Q: Which surface of the target, a nucleotidyltransferase, does this nanobody cover?

The target sequence is: MSRTDRHRLGDILAAVEAIDQAEAVAHRHSDDGELPEVVLAAIQFHVFTIGEAVKALSAGVKDRQPGVPWSDIARMRDLIGHHYYKLDAAIVRATLGAPLDQLRTACEALLADDADQSPGTV

The starting nanobody is: QLQLVESGGGLVQAGGSMRLSCAASGFIRDSIMGWHRQAPGKQRELVAKILLFVTEYDDSVKGRFTISRDNTKNTVYLQMNSLKVEDTAVYYCAALDPSGDFWEEYWGQGTQVTVSS

Predicted starting complex, target first:
């Protein structure tokens, strides 16, 4: 894969980690403050960032992980960016479980595969 | 202006299955599509909704009902299995369609589902 594709996979993984950290903070803090809204906003931002990176990934890289809903993930970014609306909290939380885990696993596999085929290694 | 037309309702025995369809007059990929139901004397309640790859269900129907969509036919489905008398209601298709800076709400006419014991 290209150097640009590798960078975008890294951006996806960093955003996934940031979502995990935001969810961990929400779990530890259950008081009445603005924390739930701030956490939801952070998650939406990172979902937007993931969609942006997915939109920029080459088709060849995405085709190696066809079980990931790449086009729908990219479309979620467009909905967030173009319509300036807050997604339902239930829908935002539904993106965090299995879909996020599937995406993380796929990106890690793509990066591991590429490391075995680096042009600079003989 | 999105128009929604439900079909597939009727009479079914408890334990049976039924599939509802909702044909939309326009593009629904970007919409939150949902099924709601209203039993006699009760308030309308959400049953299931779908946006892109994400689905949500009321706890009373989890594991029994499945929402899906076919974007090429602009159609949303509700597969209802293991039906109970308590599922008897008028079922409405609903859409929240993005329009500028807010969501526009659209409703179908409803289709009756009657579950007999």
């Amino acid at each position: 894969m290209s150097r640009t594709d590798r960078h975008r996979l890294g951006d996806i993984l960093a955003a996934v980690e940031a979502i995990d950290q935001a969810e961990a903070v929400a779990h530890r803090h259950s008081d009445d403050g603005e924390l739930p809204e701030v956490v939801l906003a952070a998650i939406q931002f990172h979902v937007f960032t993931i969609g942006e990176a997915v939109k920029a990934l080459s088709a060849g890289v995405k085709d190696r992980q066809p079980g990931v809903p790449w086009s729908d993930i990219a479309r979620m970014r467009d909905l967030i960016g173009h319509h300036y609306y807050k997604l339902d909290a239930a829908i935002v939380r539904a993106t965090l479980g299995a879909p996020l885990d599937q995406l993380r696993t796929a990106c890690e596999a793509l990066l591991a595969d590429d490391a075995d085929q680096s042009p600079g290694t003989v | 202006q999105l128009q929604l037309v439900e079909s597939g309702g009727g009479l079914v025995q408890a334990g049976g299955s039924m599939r509802l369809s909702c044909a939309a007059s326009g593009f629904i990929r970007d919409s939150i599509m949902g099924w709601h139901r209203q039993a006699p004397g009760k308030q309308r309640e959400l049953v299931a909704k779908i946006l892109l790859f994400v689905t949500e269900y009321d706890d009373s129907v989890k594991g029994r009902f499945t929402i899906s969509r076919d974007n090429t036919k602009n159609t949303v489905y509700l597969q209802m299995n293991s039906l109970k008398v308590e599922d008897t209601a008028v079922y409405y298709c609903a859409a929240l369609d993005p329009s500028g800076d807010f969501w526009e709400e659209y409703w179908g006419q409803g289709t009756q589902v009657t579950v007999s014991s």

A: The modelled site runs from target Pro69 to Pro99, across two helical stretches and the loop between them. Structures and binding outcomes alike are computed here, with nothing measured. Residues are numbered sequentially along each chain, not by an antibody scheme. Each variant is compared with the parent, the best design so far. The starting nanobody has no reliable placement on the target.

Q: What does V54S+P98E do to the nanobody?

A: Its predicted effect is negative. Val54 in CDR2 becomes a small polar serine, and the rigid Pro98 in CDR3 becomes a flexible acid. Neither design docks convincingly, so contacts cannot show which edit is responsible.

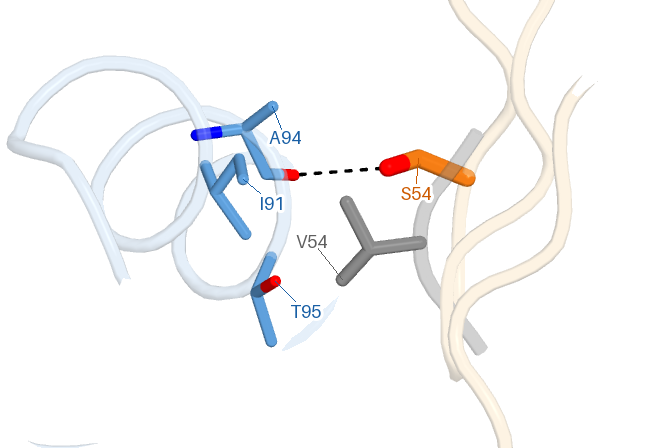
V54S is shown with the old side chain in gray, the new one in orange, and target Ile91, Ala94 and Thr95 in blue. Each close-up shows one of several predicted models, with close polar atoms joined by dashes; some don't hold up in repeat predictions, and the text doesn't count them.

Q: And F102G, in CDR3?

A: The score is about the same. Removing the whole aromatic side chain makes little difference, though without a settled pose that says little about its role.

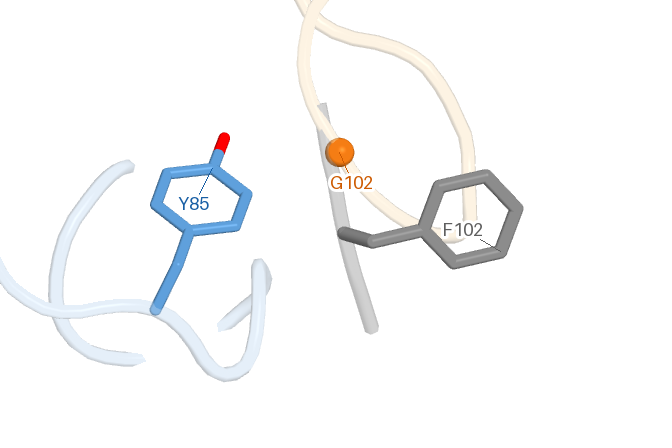
F102G is shown beside target Tyr85.

Q: How does V54Y+G100H fare?

A: It is inferior by the score. Both edits add rings, one in CDR2 and one replacing a flexible CDR3 glycine. The bulk may be unwelcome, but there is no trustworthy interface to check that against.

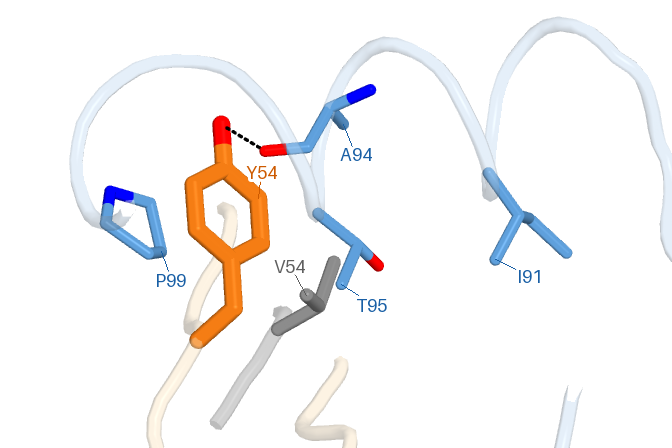
V54Y is shown with target Ile91, Ala94, Thr95 and Pro99.

Q: What about L52F+W103Y?

A: This variant is predicted to bind more weakly. A CDR2 leucine becomes aromatic while a CDR3 tryptophan shrinks to tyrosine. The placement stays uncertain, and the two effects cannot be separated here.

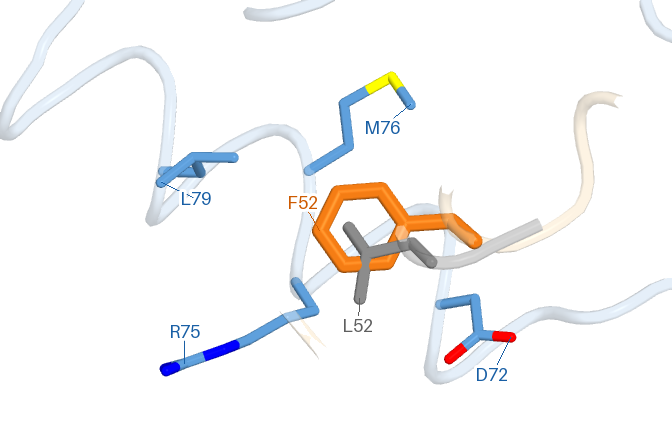
L52F is shown with target Asp72, Arg75, Met76 and Leu79.

Q: What happens with F53I alone?

A: The predicted effect is negative. This CDR2 position stays hydrophobic but trades a flat ring for a branched chain. Shape may matter, although no dependable contacts support that inference.

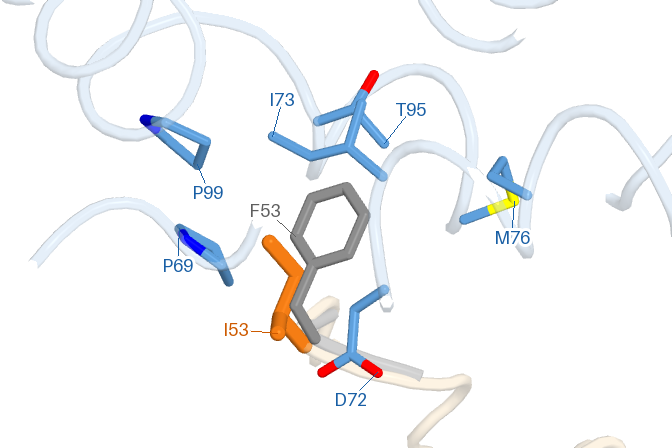
F53I is shown with target Pro69, Asp72, Ile73 and Met76.

Q: And reversing a charge in CDR1, with R29D?

A: It is inferior by the score. A long, positive side chain becomes short and negative, and the nanobody still finds no clear position. The starting sequence remains the parent.

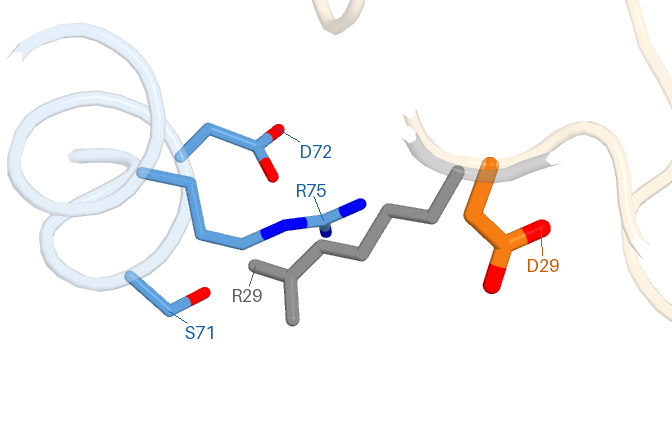
R29D is shown near target Ser71, Asp72 and Arg75.

Q: What does T55I+E56Y do?

A: The variant is predicted to bind far more tightly, and it becomes the parent. The nanobody now takes a definite pose, in which CDR2's Tyr56 rests against target Ala90 and Ile55 grazes target Ala94. Alanines leave a flat, nonpolar patch on a helix, which plausibly suits a ring better than a charged glutamate. Both edits carry forward, and this comparison alone cannot divide the credit.

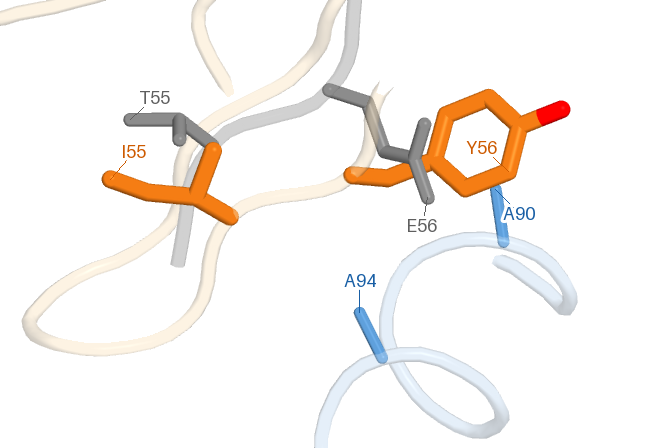
T55I+E56Y is shown with target Ala90 and Ala94.

Q: On that parent, what about Y56K+D101L?

A: The predicted effect is strongly negative. In the parent, Tyr56 covers target Ala90, and Asp101 in CDR3 only brushes target Tyr85. With lysine and leucine in their places the pose becomes unreliable, and either edit could be the cause.

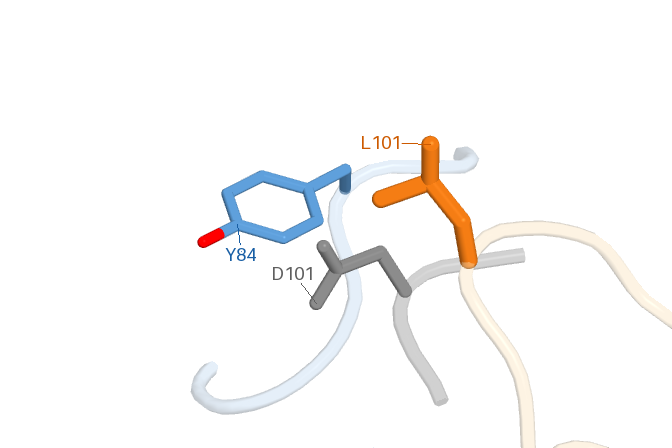
D101L is shown beside target Tyr84.

Q: How does P98T compare?

A: It is far inferior by the score. The parent's Pro98 lies against target His83 and makes a backbone hydrogen bond with it, whereas the threonine variant has no settled placement. Proline restricts the backbone, so it may hold CDR3 in a shape that fits this target loop.

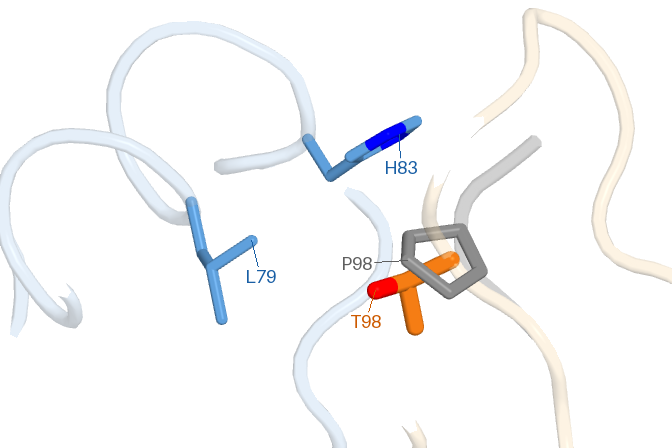
P98T is shown with target Leu79 and His83.

Q: And Y56K by itself?

A: Predicted binding is much weaker. Replacing the ring on target Ala90 with a flexible, charged chain is enough to lose the defined pose. This edit could therefore account for the result of Y56K+D101L, leaving the effect of D101L unknown.

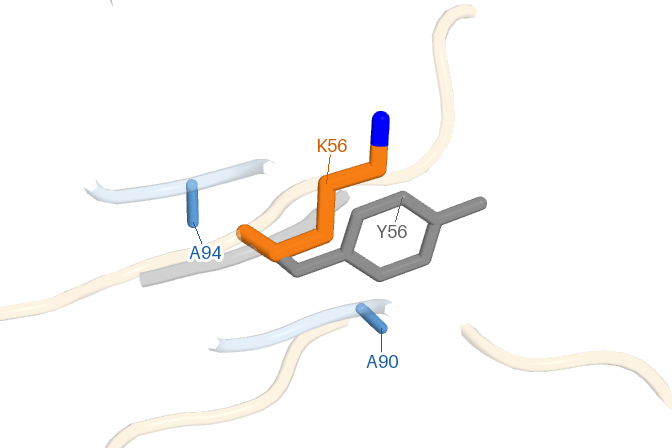
Y56K is shown with target Ala90 and Ala94.

Q: What about I55E, next door?

A: The predicted effect is neutral. Glutamate skims target Ala94 just as isoleucine does. Elsewhere, binder Leu51 gains contact with target Leu79, and binder Pro98 loses its hydrogen bond to target His83. Tolerance of such different chemistry suggests that position 55 is peripheral and that Tyr56 matters more in T55I+E56Y. The parent keeps Ile55.

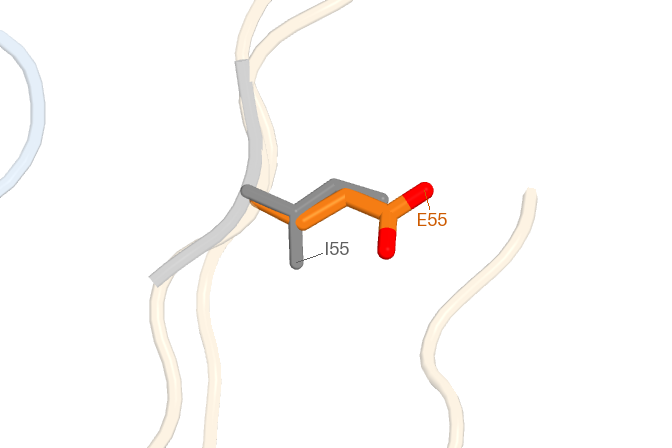
I55E is shown with no target residue close enough to draw.

Q: What comes of D30Q+I32Y, in CDR1?

A: It is predicted to bind far more weakly. The parent's Asp30 forms a salt bridge with target Arg75 and touches target Leu79, while its Ile32 sits against target Ile91. Glutamine removes the charge and tyrosine may crowd a snug hydrophobic contact. Either could explain why the variant no longer docks convincingly.

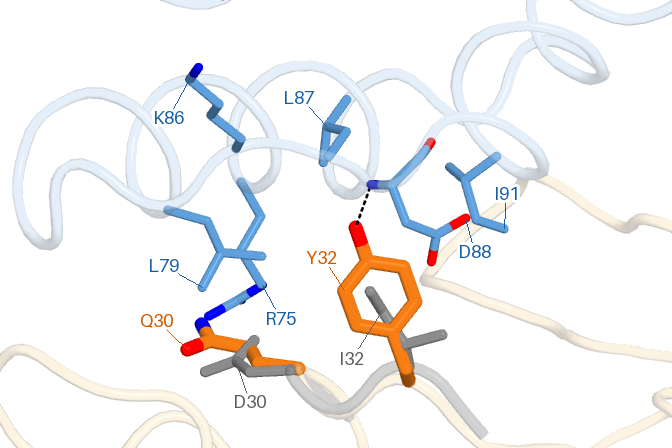
D30Q+I32Y is shown with target Arg75, Leu79, Asp88 and Ile91.

Q: How does L52F do alone on this parent?

A: It is about level by the score. Leu52 meets target Asp72, Arg75 and Met76, and phenylalanine keeps these while also reaching Leu79. Binder Leu51 and Pro98 gain contact with that leucine too, but binder Phe53 loses target Met76. The added packing brings no clear benefit, so Leu52 stays.

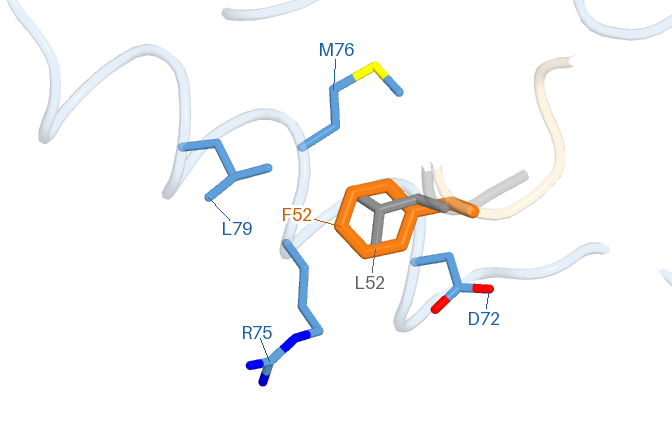
L52F is shown against target Asp72, Arg75, Met76 and Leu79.

Q: And a larger ring, with Y56W?

A: The predicted effect is negative. Tryptophan still lies on target Ala90, but binder Lys49 loses its packing against target Asp88. The bigger ring may disturb the neighboring fit. It preserves a pose where lysine does not, yet tyrosine remains the preferred residue.

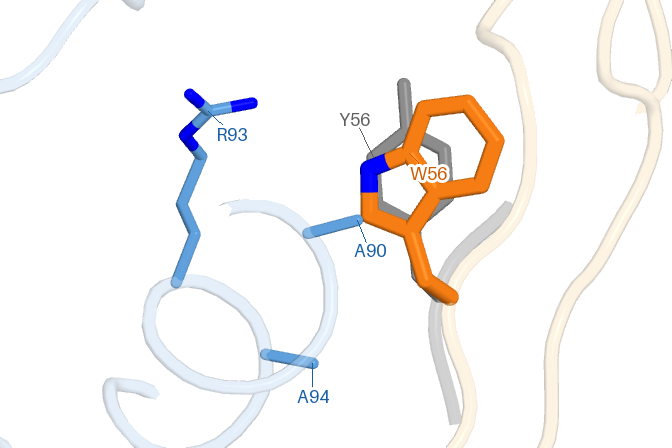
Y56W is shown with target Ala90, Arg93 and Ala94.

Q: What does F53H do?

A: It is superior by the score and becomes the parent. Phe53 contacts target Pro69, Asp72, Ile73, Met76 and Pro99. Histidine gives up Met76 and Pro99 but adds a backbone hydrogen bond with Asp72, and binder Leu51 comes to rest on target Leu79. A smaller, polar ring may sit more comfortably beside the acid while keeping the flat shape that isoleucine lacks.

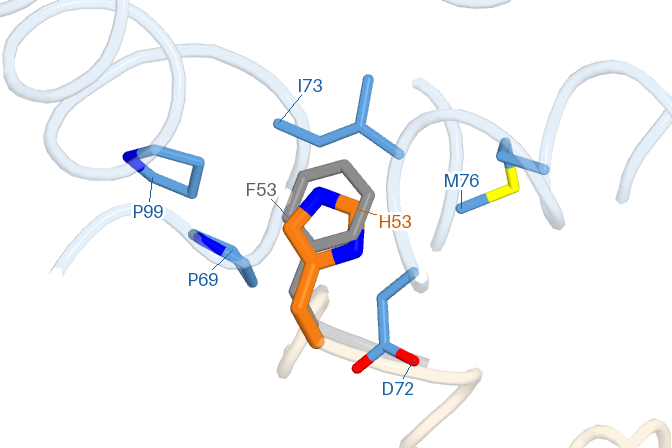
F53H is shown with target Pro69, Asp72, Ile73, Met76 and Pro99.

Q: What about I32V+I50V?

A: Predicted binding is essentially unchanged. Each side chain loses one carbon, yet Val32 still leans on target Ile91, and Val50 in CDR2 keeps a glancing contact with it. Binder Trp103 loses its packing on target Tyr85 with no evident net cost. Neither edit carries forward.

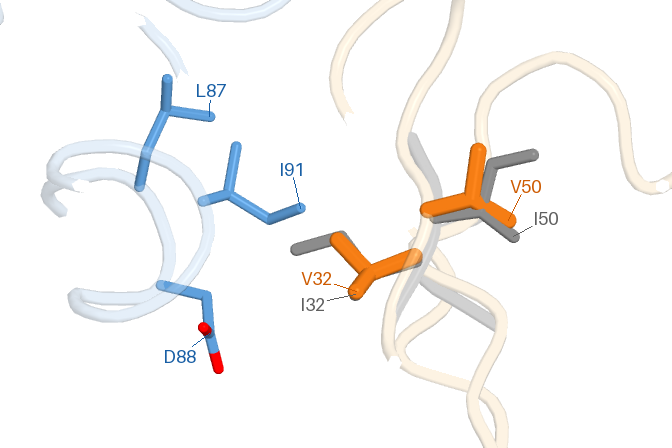
I32V+I50V is shown with target Leu87, Asp88 and Ile91.

Q: And I50P?

A: This variant is far inferior by the score. Ile50 hardly reaches target Ile91, so that contact does little to explain why the pose is lost. Since valine is tolerated, a likelier cause is that proline, with its constrained backbone and missing amide hydrogen, distorts the strand leading into the CDR2 loop.

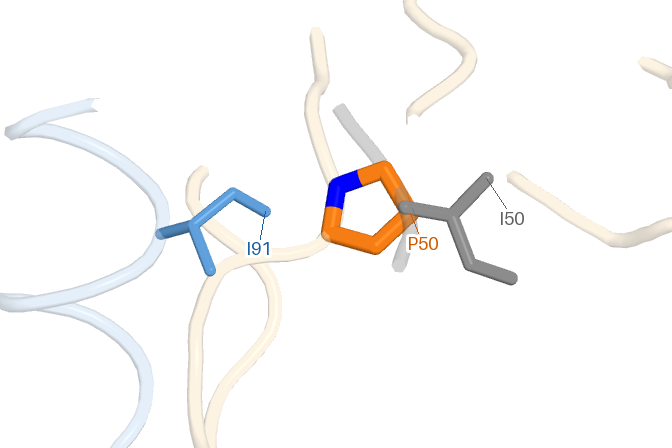
I50P is shown laid onto the parent's pose, near target Ile91.

Q: How does R29Y+L96E fare?

A: The predicted effect is positive, and both edits are kept. Arg29 forms a salt bridge with target Asp72, whereas Tyr29 hydrogen bonds to it and also lies against target Arg75. Tyrosine may suit this pair of opposite charges by engaging both. In CDR3, Leu96 only grazes target Asp88, and Glu96 puts a like charge near it, which looks unfavorable. The contacts point toward Tyr29, but no variant isolates either edit.

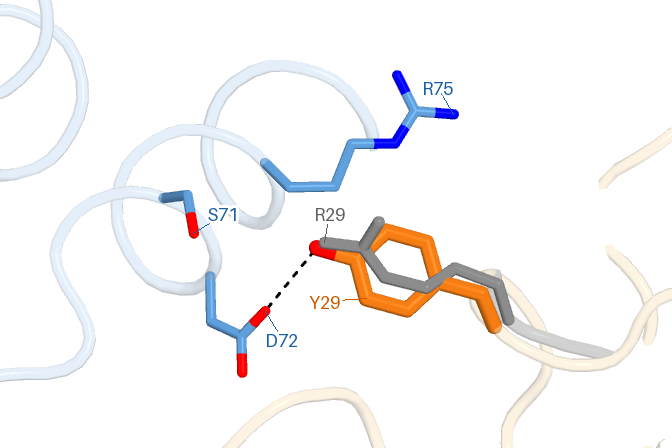
R29Y is shown with target Ser71, Asp72 and Arg75.

Q: Which design is best overall?

A: It is the one carrying R29Y+F53H+T55I+E56Y+L96E. It is predicted to bind far more tightly than the start, with moderate confidence in the modelled interface.

Its sequence is: QLQLVESGGGLVQAGGSMRLSCAASGFIYDSIMGWHRQAPGKQRELVAKILLHVIYYDDSVKGRFTISRDNTKNTVYLQMNSLKVEDTAVYYCAAEDPSGDFWEEYWGQGTQVTVSS

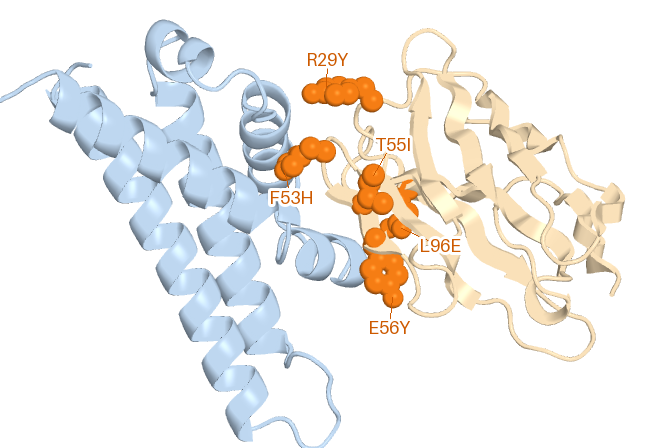
The whole complex is shown with the target in pale blue, the binder in pale orange, and side chains that differ from the start as orange spheres.

Q: So what does this target want from a binder?

A: The predictions favor a CDR2 that covers the helices' nonpolar surface, with Tyr56 on target Ala90 and hydrophobic Leu51, Leu52 and Val54 around target Met76. Beside target Asp72 and Arg75, the favored design has polar rings at binder positions 29 and 53 and an acid at 30. A modest aliphatic residue at 32 meets target Ile91. Along the target loop, binder Pro98 meets His83, binder Phe102 and Trp103 lie on Tyr85, and binder Lys49 pairs with Asp88, though only the proline is varied alone in a defined pose.

Binder position 55 appears tolerant, and 52 accepts phenylalanine. The predictions argue against lysine or tryptophan at 56, threonine at 98, proline at 50, and the combination D30Q+I32Y. With less structural support, they also disfavor aspartate at 29 and isoleucine at 53.